The target is the ChsH2 rubredoxin-like zinc ribbon domain-containing protein.

Target sequence: MNINRCRNCGTKFLVARSVCPKCGKEDFEKVPARSGIVLESVELIATPDPYPDRYYLVLLDVDDVKVFCRSQEKLMEGSQADIQDDELGPICRKA

Starting nanobody, numbered sequentially along the chain: QVQLVESGGGLVQAGGSLRLSCAASGFTSDDYVRYWYRQAPGKEREWVAAIMSVDGETRYADSVKGRFTISRDNAKNTVYLQMNSLKPEDTAVYYCNVVIFSAGRRAEQYWGQGTQVTVSA

Structure prediction before any mutation:
């Protein structure tokens, strides 16, 4: 996945924007992100079609940007998780 | 205390539309995901749609993509599910859910009571 960063002030954000939310400049770069630190996880009882069974909803810290991802396994707070892009949003798993 | 109240269910003919609402109270966290789930008679509860507090990103189950839209009104702390082109297989009890993340506390999950949607042929 990629994190957006303003080239003028260094503000980072997940979703692309036309102007920087902090400084108003229009010059951005994409910074690749492959992993993050687990802030919390919670088990979801019902899962999206077509995925079977139960999933965990995970909140990650990815270079000071918060990212939600789904995991088939329980991830512990403070551990590192690898991130994979998916059509239903990011998937994460133990590093 | 966190409370979720669904409304807007009812009886509708196939091809019709409904808008469900889920009003939330009792939480102020900036880190949450709001969900709609549904449960048809004799089936397990299934995920339908999600809206994430981070950047307002939305996700949908394949069975509802292009027909359903989740949205939110932050001033009312309410999420909506606009359901268009309804089919008999959309008949279910629809539940809203919130997962709340708080620094230094365990994540919390809350469910509403559900609202019935019935789609007649």
């Amino acid at each position: 996945m990629n994190i957006n960063r303003c080239r003028n002030c260094g503000t980072k954000f997940l979703v692309a924007r036309s102007v920087c939310p902090k400084c108003g400049k229009e010059d951005f770069e994409k910074v690749p992100a492959r992993s993050g630190i687990v802030l919390e996880s919670v088990e979801l009882i019902a899962t999206p079609d077509p995925y079977p069974d139960r999933y965990y909803l995970v909140l990650l810290d990815v270079d000071d940007v918060k990212v939600f991802c789904r995991s088939q396994e329980k991830l512990m707070e403070g551990s590192q998780a690898d991130i994979q892009d998916d059509e239903l949003g990011p998937i994460c798993r133990k590093a | 205390q966190v409370q979720l109240v669904e409304s807007g269910g009812g009886l509708v003919q196939a091809g019709g539309s409904l808008r469900l609402s889920c009003a939330a109270s009792g939480f102020t966290s900036d880190d949450y995901v709001r969900y709609w789930y549904r449960q048809a008679p004799g089936k397990e509860r299934e995920w339908v749609a999600a809206i994430m507090s981070v950047d307002g990103e939305t996700r949908y189950a394949d069975s509802v993509k292009g027909r359903f839209t989740i949205s939110r009104d932050n001033a009312k702390n309410t999420v909506y599910l606009q359901m268009n082109s309804l089919k008999p297989e959309d008949t279910a009890v629809y539940y809203c859910n919130v997962v709340i993340f708080s620094a230094g506390r365990r994540a919390e999950q809350y469910w509403g009571q559900g609202t019935q949607v019935t789609v007649s042929a």

All structures and binding effects described here were evaluated by computation, not measured.

## Trial 1: Phe101Ala

Phe101, in the binder's CDR3, rests against the target's strand residues Glu40, Val42, Leu57, Leu59 and Phe68. When introduced into this binder, Phe101Ala is predicted to impair binding severely. The variant cannot be placed reliably on the target. A methyl group probably leaves bare the largely hydrophobic patch that the ring covered.

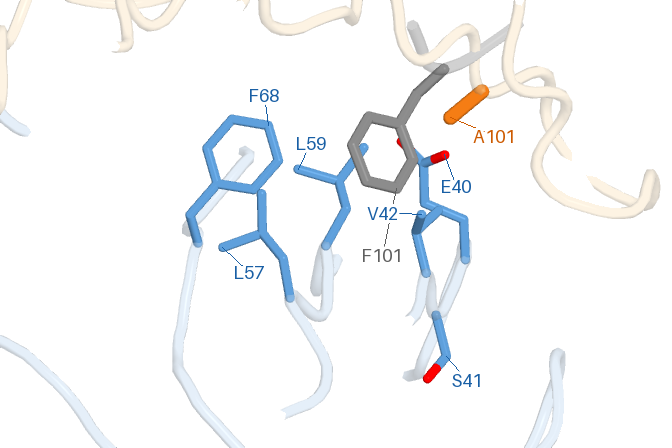
Phe101Ala beside target Glu40, Val42, Leu57, Leu59 and Phe68, with the old side chain gray, the new one orange and target residues blue. Only one of the repeated predictions is pictured each time, with dashes for its possible hydrogen bonds; only those that persist from model to model count as bonds in the text.

## Trial 2: Tyr32Lys

Here Tyr32Lys is examined, at a CDR1 position that only grazes target Phe68. Predicted binding is diminished by it, and the binder's orientation becomes uncertain. So light a contact hardly explains the loss, but an aromatic ring may support the loop in a way that a flexible, charged lysine cannot.

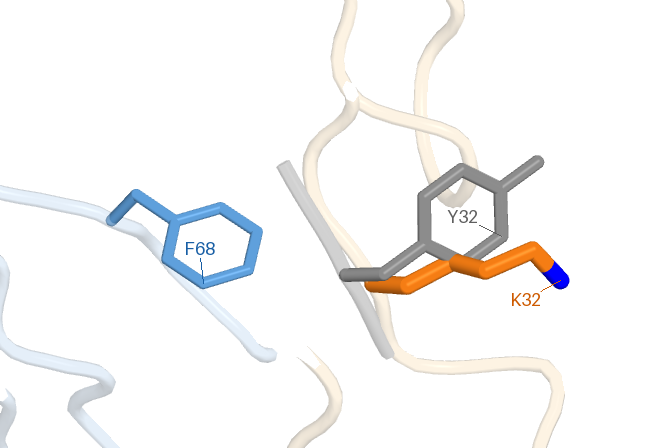
Tyr32Lys near target Phe68.

## Trial 3: Met52Tyr, Asp55Thr, Ala103Ser

In CDR2, Met52 contacts target Phe68, while Asp55 lies against target Val15, hydrogen-bonds to its backbone and forms a salt bridge with target Arg17. Ala103 in CDR3 has no lasting contact. For the binder carrying Met52Tyr, Asp55Thr and Ala103Ser, predicted association is disfavored relative to the parent, the best design so far. No dependable complex emerges. Losing the carboxylate at 55 is a plausible cause, though the mutations cannot be separated.

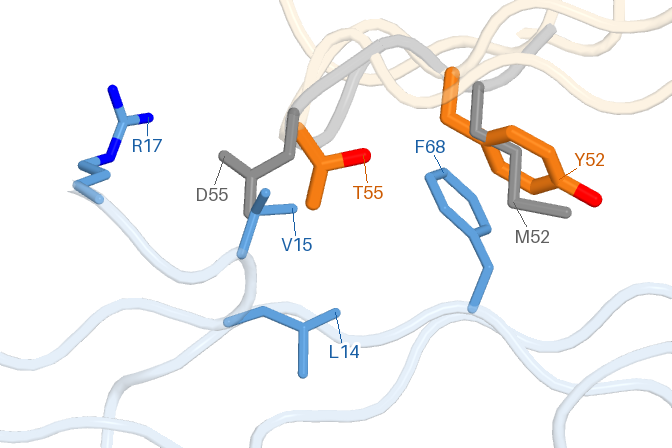
Asp55Thr and Met52Tyr with target Leu14, Val15, Arg17 and Phe68.

## Trial 4: Asp31Trp, Tyr32Phe

Asp31 in CDR1 touches target Leu59 and forms a salt bridge with target Lys66; its neighbor Tyr32 skims target Phe68. Assuming the binder acquires Asp31Trp and Tyr32Phe, the complex is expected to be less stable. The new contacts cannot be read with confidence. The loop, as positioned in this parent, may accommodate the pair poorly.

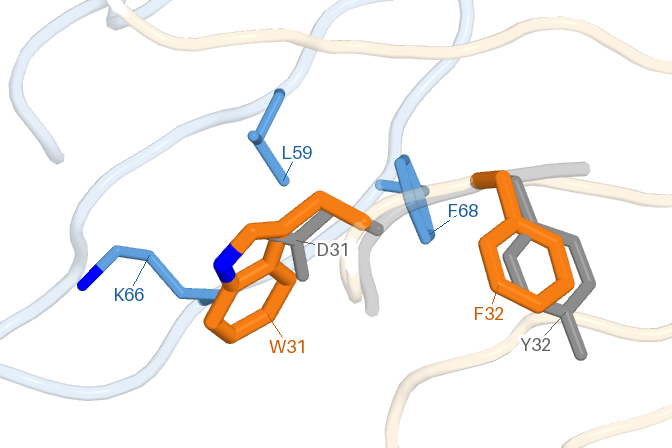
Asp31Trp and Tyr32Phe with target Leu59, Lys66 and Phe68.

## Trial 5: Asp31Ser, Phe101Trp

Asp31Ser removes the charge that pairs with target Lys66, and Phe101Trp enlarges the ring on the target's hydrophobic patch. When introduced together, they greatly impair predicted binding, leaving no well-defined arrangement. The indole may be too large for the site, although the serine could also contribute.

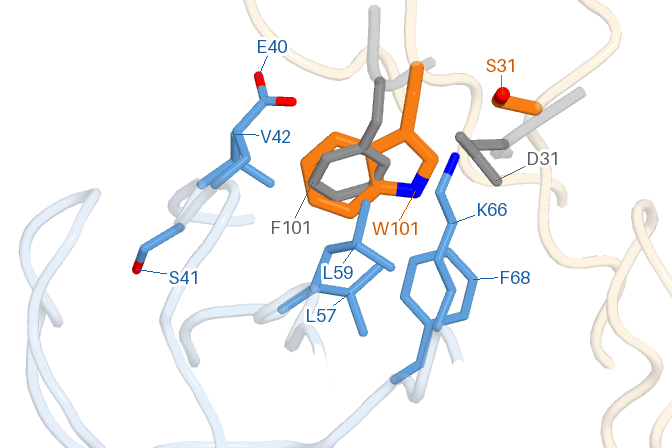
Phe101Trp and Asp31Ser with target Val42, Leu57, Leu59, Lys66 and Phe68.

## Trial 6: Phe101Leu, Ser102Arg, Gln109Met

Here Phe101Leu, Ser102Arg and Gln109Met are examined, all in CDR3. Phe101 covers the hydrophobic patch, whereas Ser102 only brushes target Glu40, and Gln109 target Glu43 and Leu44. Predicted binding is sharply diminished, and the interface is unresolved. Leucine is the likeliest cause, since it keeps the hydrophobicity of phenylalanine but lacks its reach and flat face.

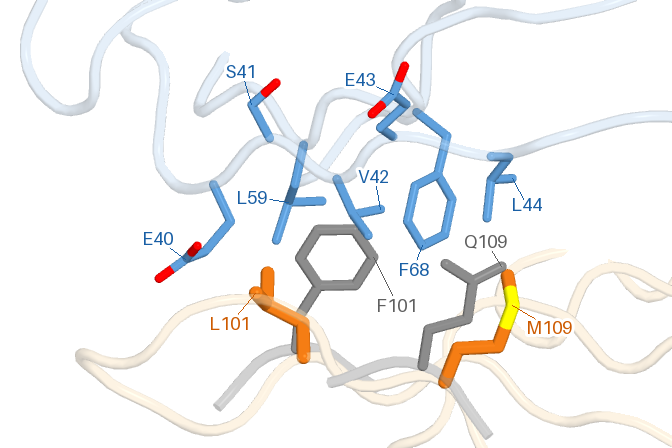
Phe101Leu and Gln109Met with target Glu40, Val42, Glu43, Leu44, Leu59 and Phe68.

## Trial 7: Asp55Thr, Arg105Ser

Asp55 engages target Val15 and Arg17, and Arg105 in CDR3 makes marginal contact with target Glu40. For the binder carrying Asp55Thr and Arg105Ser, computed association is strongly disfavored, with no reliable placement. Asp55Thr is shared with trial 3, which suggests that the aspartate matters, though removing a positive charge near Glu40 may add to the loss.

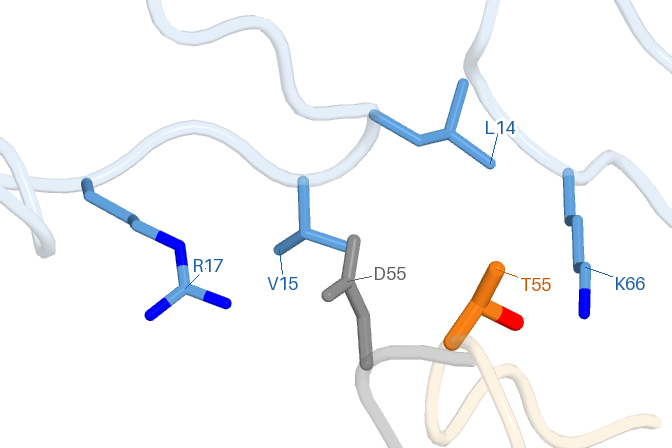
Asp55Thr with target Leu14, Val15, Arg17 and Lys66.

## Trial 8: Tyr32Phe, Val54Leu

Tyr32 sits at the edge of target Phe68, and Val54 in CDR2 contacts target Leu14, Lys66 and Phe68. Assuming the binder acquires Tyr32Phe and Val54Leu, the complex is predicted to be more stable, and this variant becomes the parent.

Phe32 still only grazes Phe68, while Leu54 trades Leu14 for Val67 and keeps Lys66 and Phe68. The longer side chain may fit better along this target strand, though neither mutation is tested alone. Elsewhere, binder Gln109 gains contact with target Val42, and binder Trp111 with target Ile45. Binder Asp31 leaves target Leu59, Tyr35 leaves target Leu57, and Tyr37 loses its hydrogen bond to the backbone of target Ala46, suggesting that the whole binder shifts a little.

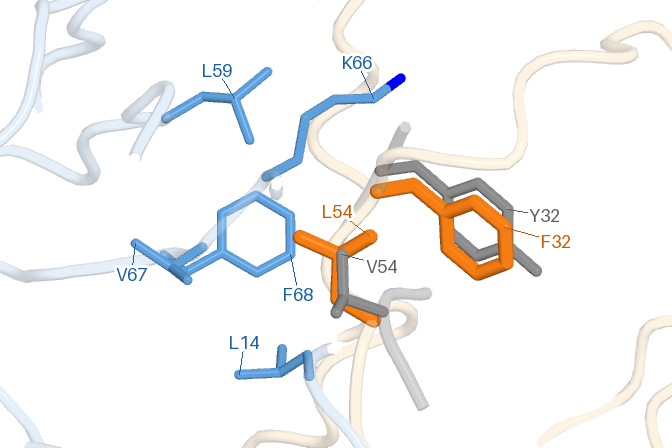
Val54Leu and Tyr32Phe with target Leu14, Lys66, Val67 and Phe68.

## Trial 9: Met52Tyr, Glu57Ser, Ala103Arg

Met52 rests on target Phe68; the binder's Glu57 and Ala103 make no persistent contact in this parent. When introduced into this binder, Met52Tyr, Glu57Ser and Ala103Arg improve predicted binding, and all are carried forward.

Tyr52 retains the Phe68 contact, while Ser57 and Arg103 remain unengaged. Packing between aromatic rings could explain the gain, as could the more positive overall charge. Met52Tyr also appeared in trial 3, so its companions or the earlier parent probably account for that loss.

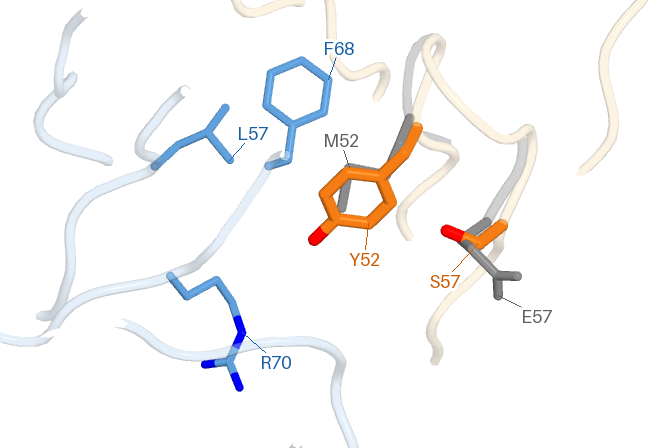
Met52Tyr and Glu57Ser with target Leu57, Phe68 and Arg70.

## Trial 10: Tyr35Ser, Ser53Asn, Phe101Leu

Here Tyr35Ser, Ser53Asn and Phe101Leu are examined. Tyr35 in CDR1 contacts target Leu44, Ser53 in CDR2 lightly touches target Phe68, and Phe101 spans the hydrophobic patch. Predicted binding is greatly diminished, and no convincing complex forms. Removing both rings probably strips away too much nonpolar contact.

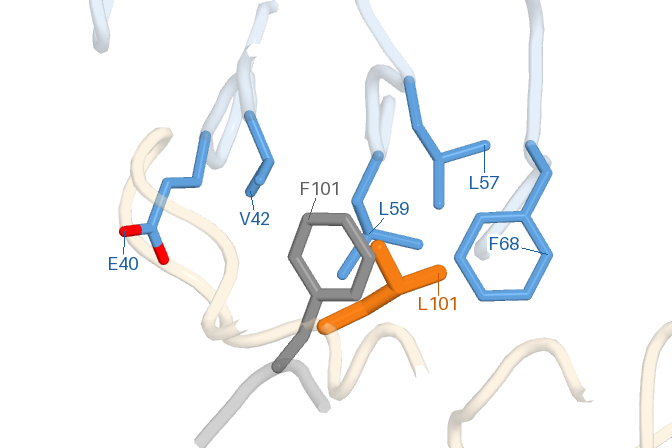
Phe101Leu, laid onto the parent's pose, with target Glu40, Val42, Leu57, Leu59 and Phe68.

## Trial 11: Asp31Glu, Tyr35Asn, Arg59Asn

Asp31 pairs with target Lys66, and Tyr35 lies on target Leu44. The binder's Arg59, in CDR2, contacts target Leu88 and Gly89 and hydrogen-bonds to the Leu88 backbone. For the binder carrying Asp31Glu, Tyr35Asn and Arg59Asn, predicted association is heavily disfavored, and its position is uncertain. As in trial 10, a small polar residue at 35 may be a poor partner for leucine, but neither trial isolates it.

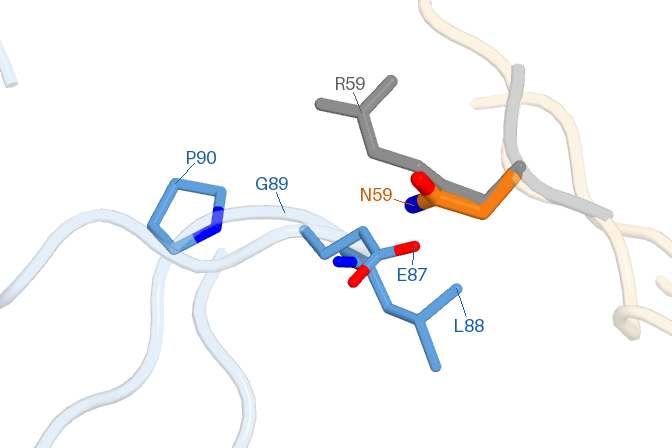
Arg59Asn, laid onto the parent's pose, with target Glu87, Leu88, Gly89 and Pro90.

## Trial 12: Asp31Trp

Asp31 now contacts only target Lys66, with which it forms a salt bridge. Assuming the binder acquires Asp31Trp, the complex is expected to be more stable, and the mutation joins the parent.

Trp31 gives up the salt bridge but lies against both Lys66 and Leu59 of the target. Covering leucine and the aliphatic stem of lysine with an indole is probably worth more than an exposed ion pair. Trp31 and Phe32 together lowered predicted binding in trial 4, so their value appears to depend on the changes since made in CDR2 or CDR3.

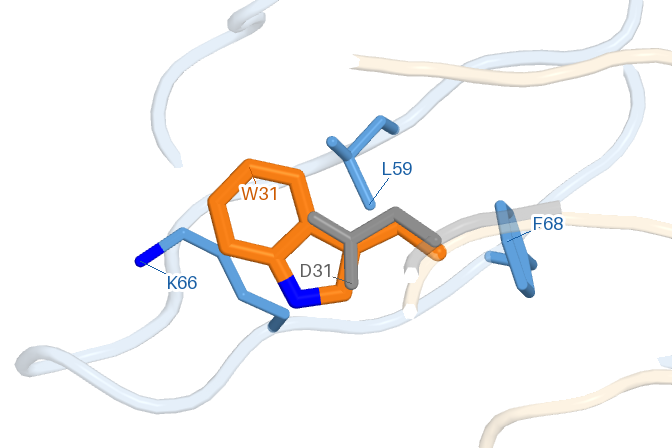
Asp31Trp with target Leu59, Lys66 and Phe68.

## Trial 13: Asp55Ser, Phe101Met, Arg106Val

In this parent Asp55 touches target Leu14, Phe101 occupies its usual patch, and Arg106 in CDR3 skims target Glu40. When introduced together, Asp55Ser, Phe101Met and Arg106Val severely impair predicted binding. The binder finds no settled position. Flexible methionine may be a poor substitute for a rigid ring, and the loss of Asp55 is also suspect.

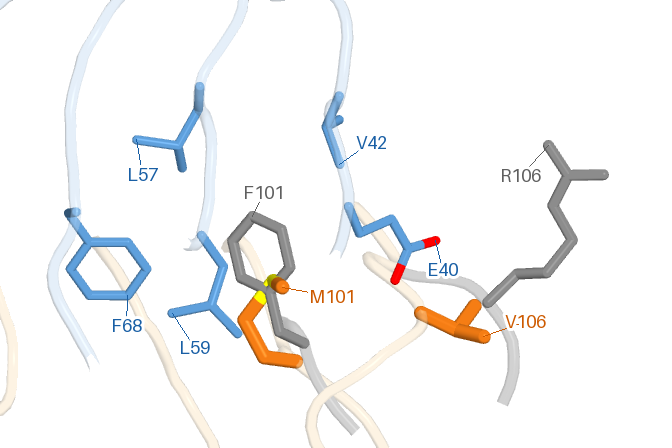
Phe101Met and Arg106Val, laid onto the parent's pose, with target Glu40, Val42, Leu57, Leu59 and Phe68.

## Trial 14: Arg34Met, Arg105Lys

Here Arg34Met and Arg105Lys are examined. Arg34 in CDR1 has no regular target contact, and Arg105 only brushes target Glu40. Predicted binding is essentially unaffected, and the parent is retained. Met34 is likewise unengaged, and Lys105 keeps both the charge and the glancing contact, which probably explains the tolerance. Binder Asp62 comes near the like-charged target Asp49 without evident cost.

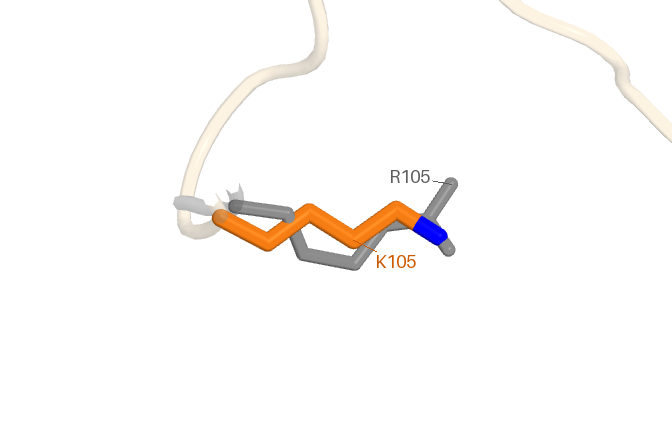
Arg105Lys, with no target residue close enough to be drawn.

## Trial 15: Phe32Tyr, Asp55Thr

Phe32 grazes target Phe68, and Asp55 contacts target Leu14. For the binder carrying Phe32Tyr and Asp55Thr, computed association is strongly disfavored, and the interface cannot be defined. Asp55Thr again accompanies a loss, although the parent no longer shows the Arg17 salt bridge. The contacts do not explain this; aspartate may help shape the CDR2 turn, and the restored hydroxyl at 32 may also matter.

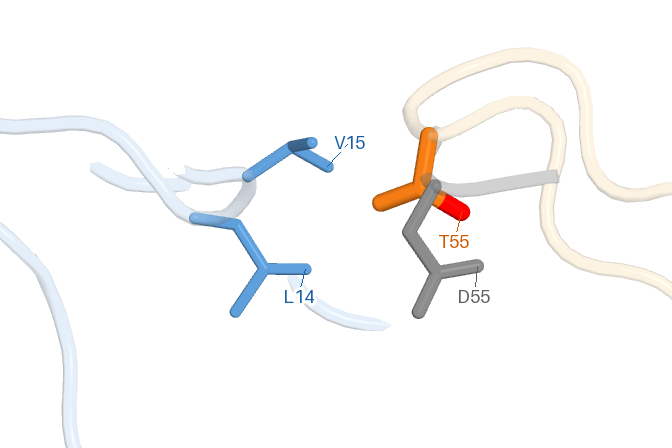
Asp55Thr with target Leu14 and Val15.

## Trial 16: Val33Met, Phe101Met

Val33 in CDR1 contacts target Leu57 and Phe68, both of which binder Phe101 also touches. Assuming the binder acquires Val33Met and Phe101Met, the complex is predicted to be far less stable. No trustworthy arrangement results. Two flexible chains probably fail to reproduce the close fit of a compact valine and a flat ring.

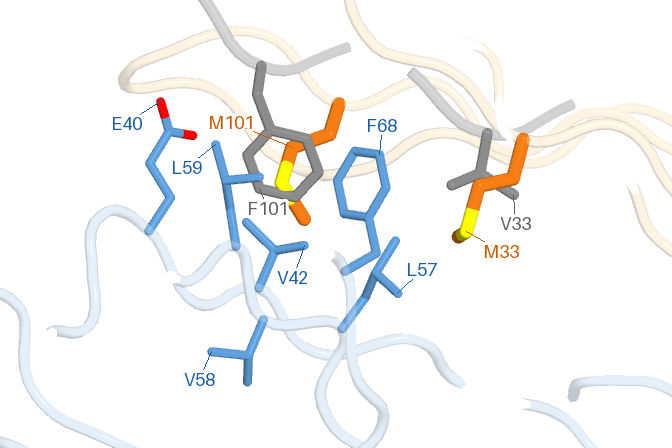
Phe101Met and Val33Met with target Val42, Leu57, Leu59 and Phe68.

## Trial 17: Tyr52Met, Val99Ile

Tyr52 lies against target Phe68, and Val99 in CDR3 against target Val42 and Leu57. When introduced into this binder, Tyr52Met and Val99Ile greatly impair predicted binding and leave its placement in doubt. Methionine at 52 was compatible with earlier parents, so the extra carbon of isoleucine may be crowding a tight site, on top of any cost of losing the ring.

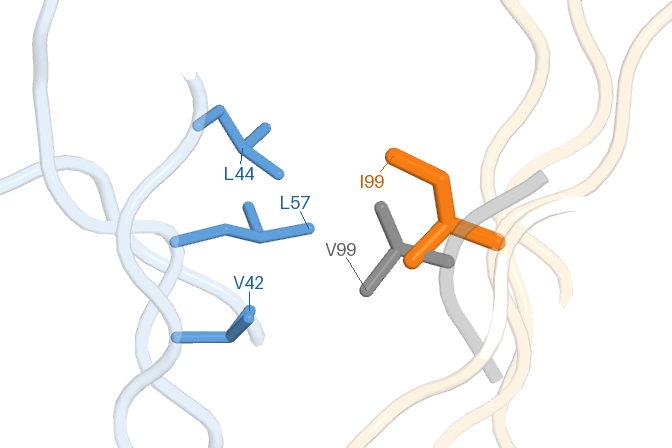
Val99Ile with target Val42, Leu44 and Leu57.

## Trial 18: Val99Ile, Ala107Met

Here Val99Ile and Ala107Met are examined. Val99 touches target Val42 and Leu57, while Ala107 in CDR3 sits against target Glu40 and makes a backbone hydrogen bond to it. Predicted binding is sharply diminished, with no clear binding mode. The recurrence of Val99Ile supports crowding at 99, though a bulky residue at 107 could also push the backbone away from Glu40.

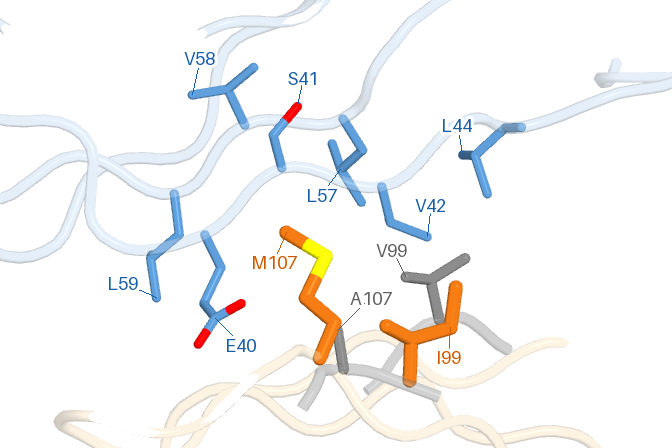
Ala107Met and Val99Ile with target Glu40, Val42, Leu44 and Leu57.

## Trial 19: Arg59Thr

The binder's Arg59 contacts target Leu88 and hydrogen-bonds to its backbone. For the binder carrying Arg59Thr, predicted association is on par with the parent, which is retained. Thr59 loses the hydrogen bond but still touches Leu88, suggesting that this bond contributes little.

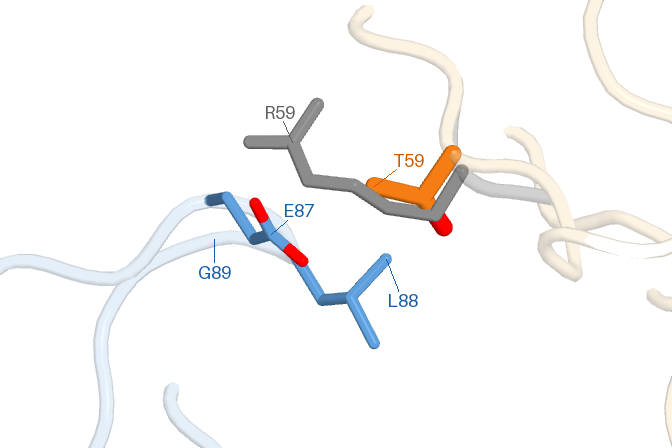
Arg59Thr with target Glu87, Leu88 and Gly89.

## The final design

The best design comes from trial 12 and carries Asp31Trp, Tyr32Phe, Met52Tyr, Val54Leu, Glu57Ser and Ala103Arg. Its predicted binding is far better than that of the starting nanobody, though confidence in the modelled interface is moderate.

Final sequence: QVQLVESGGGLVQAGGSLRLSCAASGFTSDWFVRYWYRQAPGKEREWVAAIYSLDGSTRYADSVKGRFTISRDNAKNTVYLQMNSLKPEDTAVYYCNVVIFSRGRRAEQYWGQGTQVTVSA

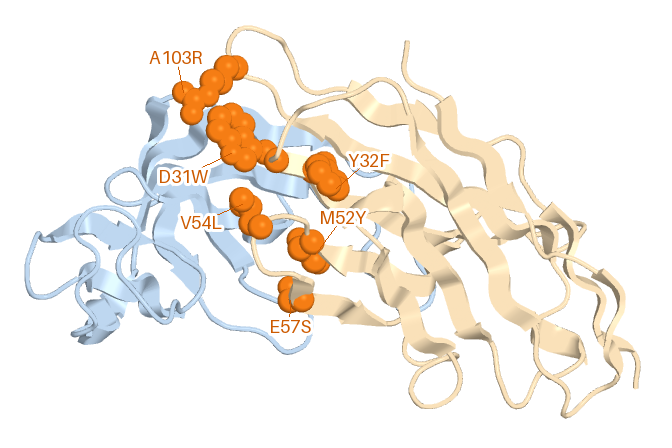
The final complex, with the target pale blue, the binder pale orange and the side chains that differ from the start as orange spheres.

## What the target wants

The predictions favor close nonpolar packing on the target strands bearing Val42, Leu57, Leu59 and Phe68. Binder Phe101 is central: every variant that replaces it fares far worse, although only alanine is tested alone. Compact valines at 33 and 99 flank it. Around them, the favored binder has Tyr52 on target Phe68, Leu54 along target Lys66 to Phe68, Tyr35 on target Leu44 and an aromatic ring at 32. With the other adopted mutations in place, Trp31 over target Leu59 and Lys66 is preferred to a salt bridge.

The predictions also favor keeping binder Asp55, and Ala107 with its backbone hydrogen bond to target Glu40, while binder positions 34, 59 and 105 tolerate some change. They argue against replacing Phe101, placing lysine at 32 and, on the weaker evidence of combined mutations, enlarging 33, 99 or 107 or putting small polar residues at 35 or 55.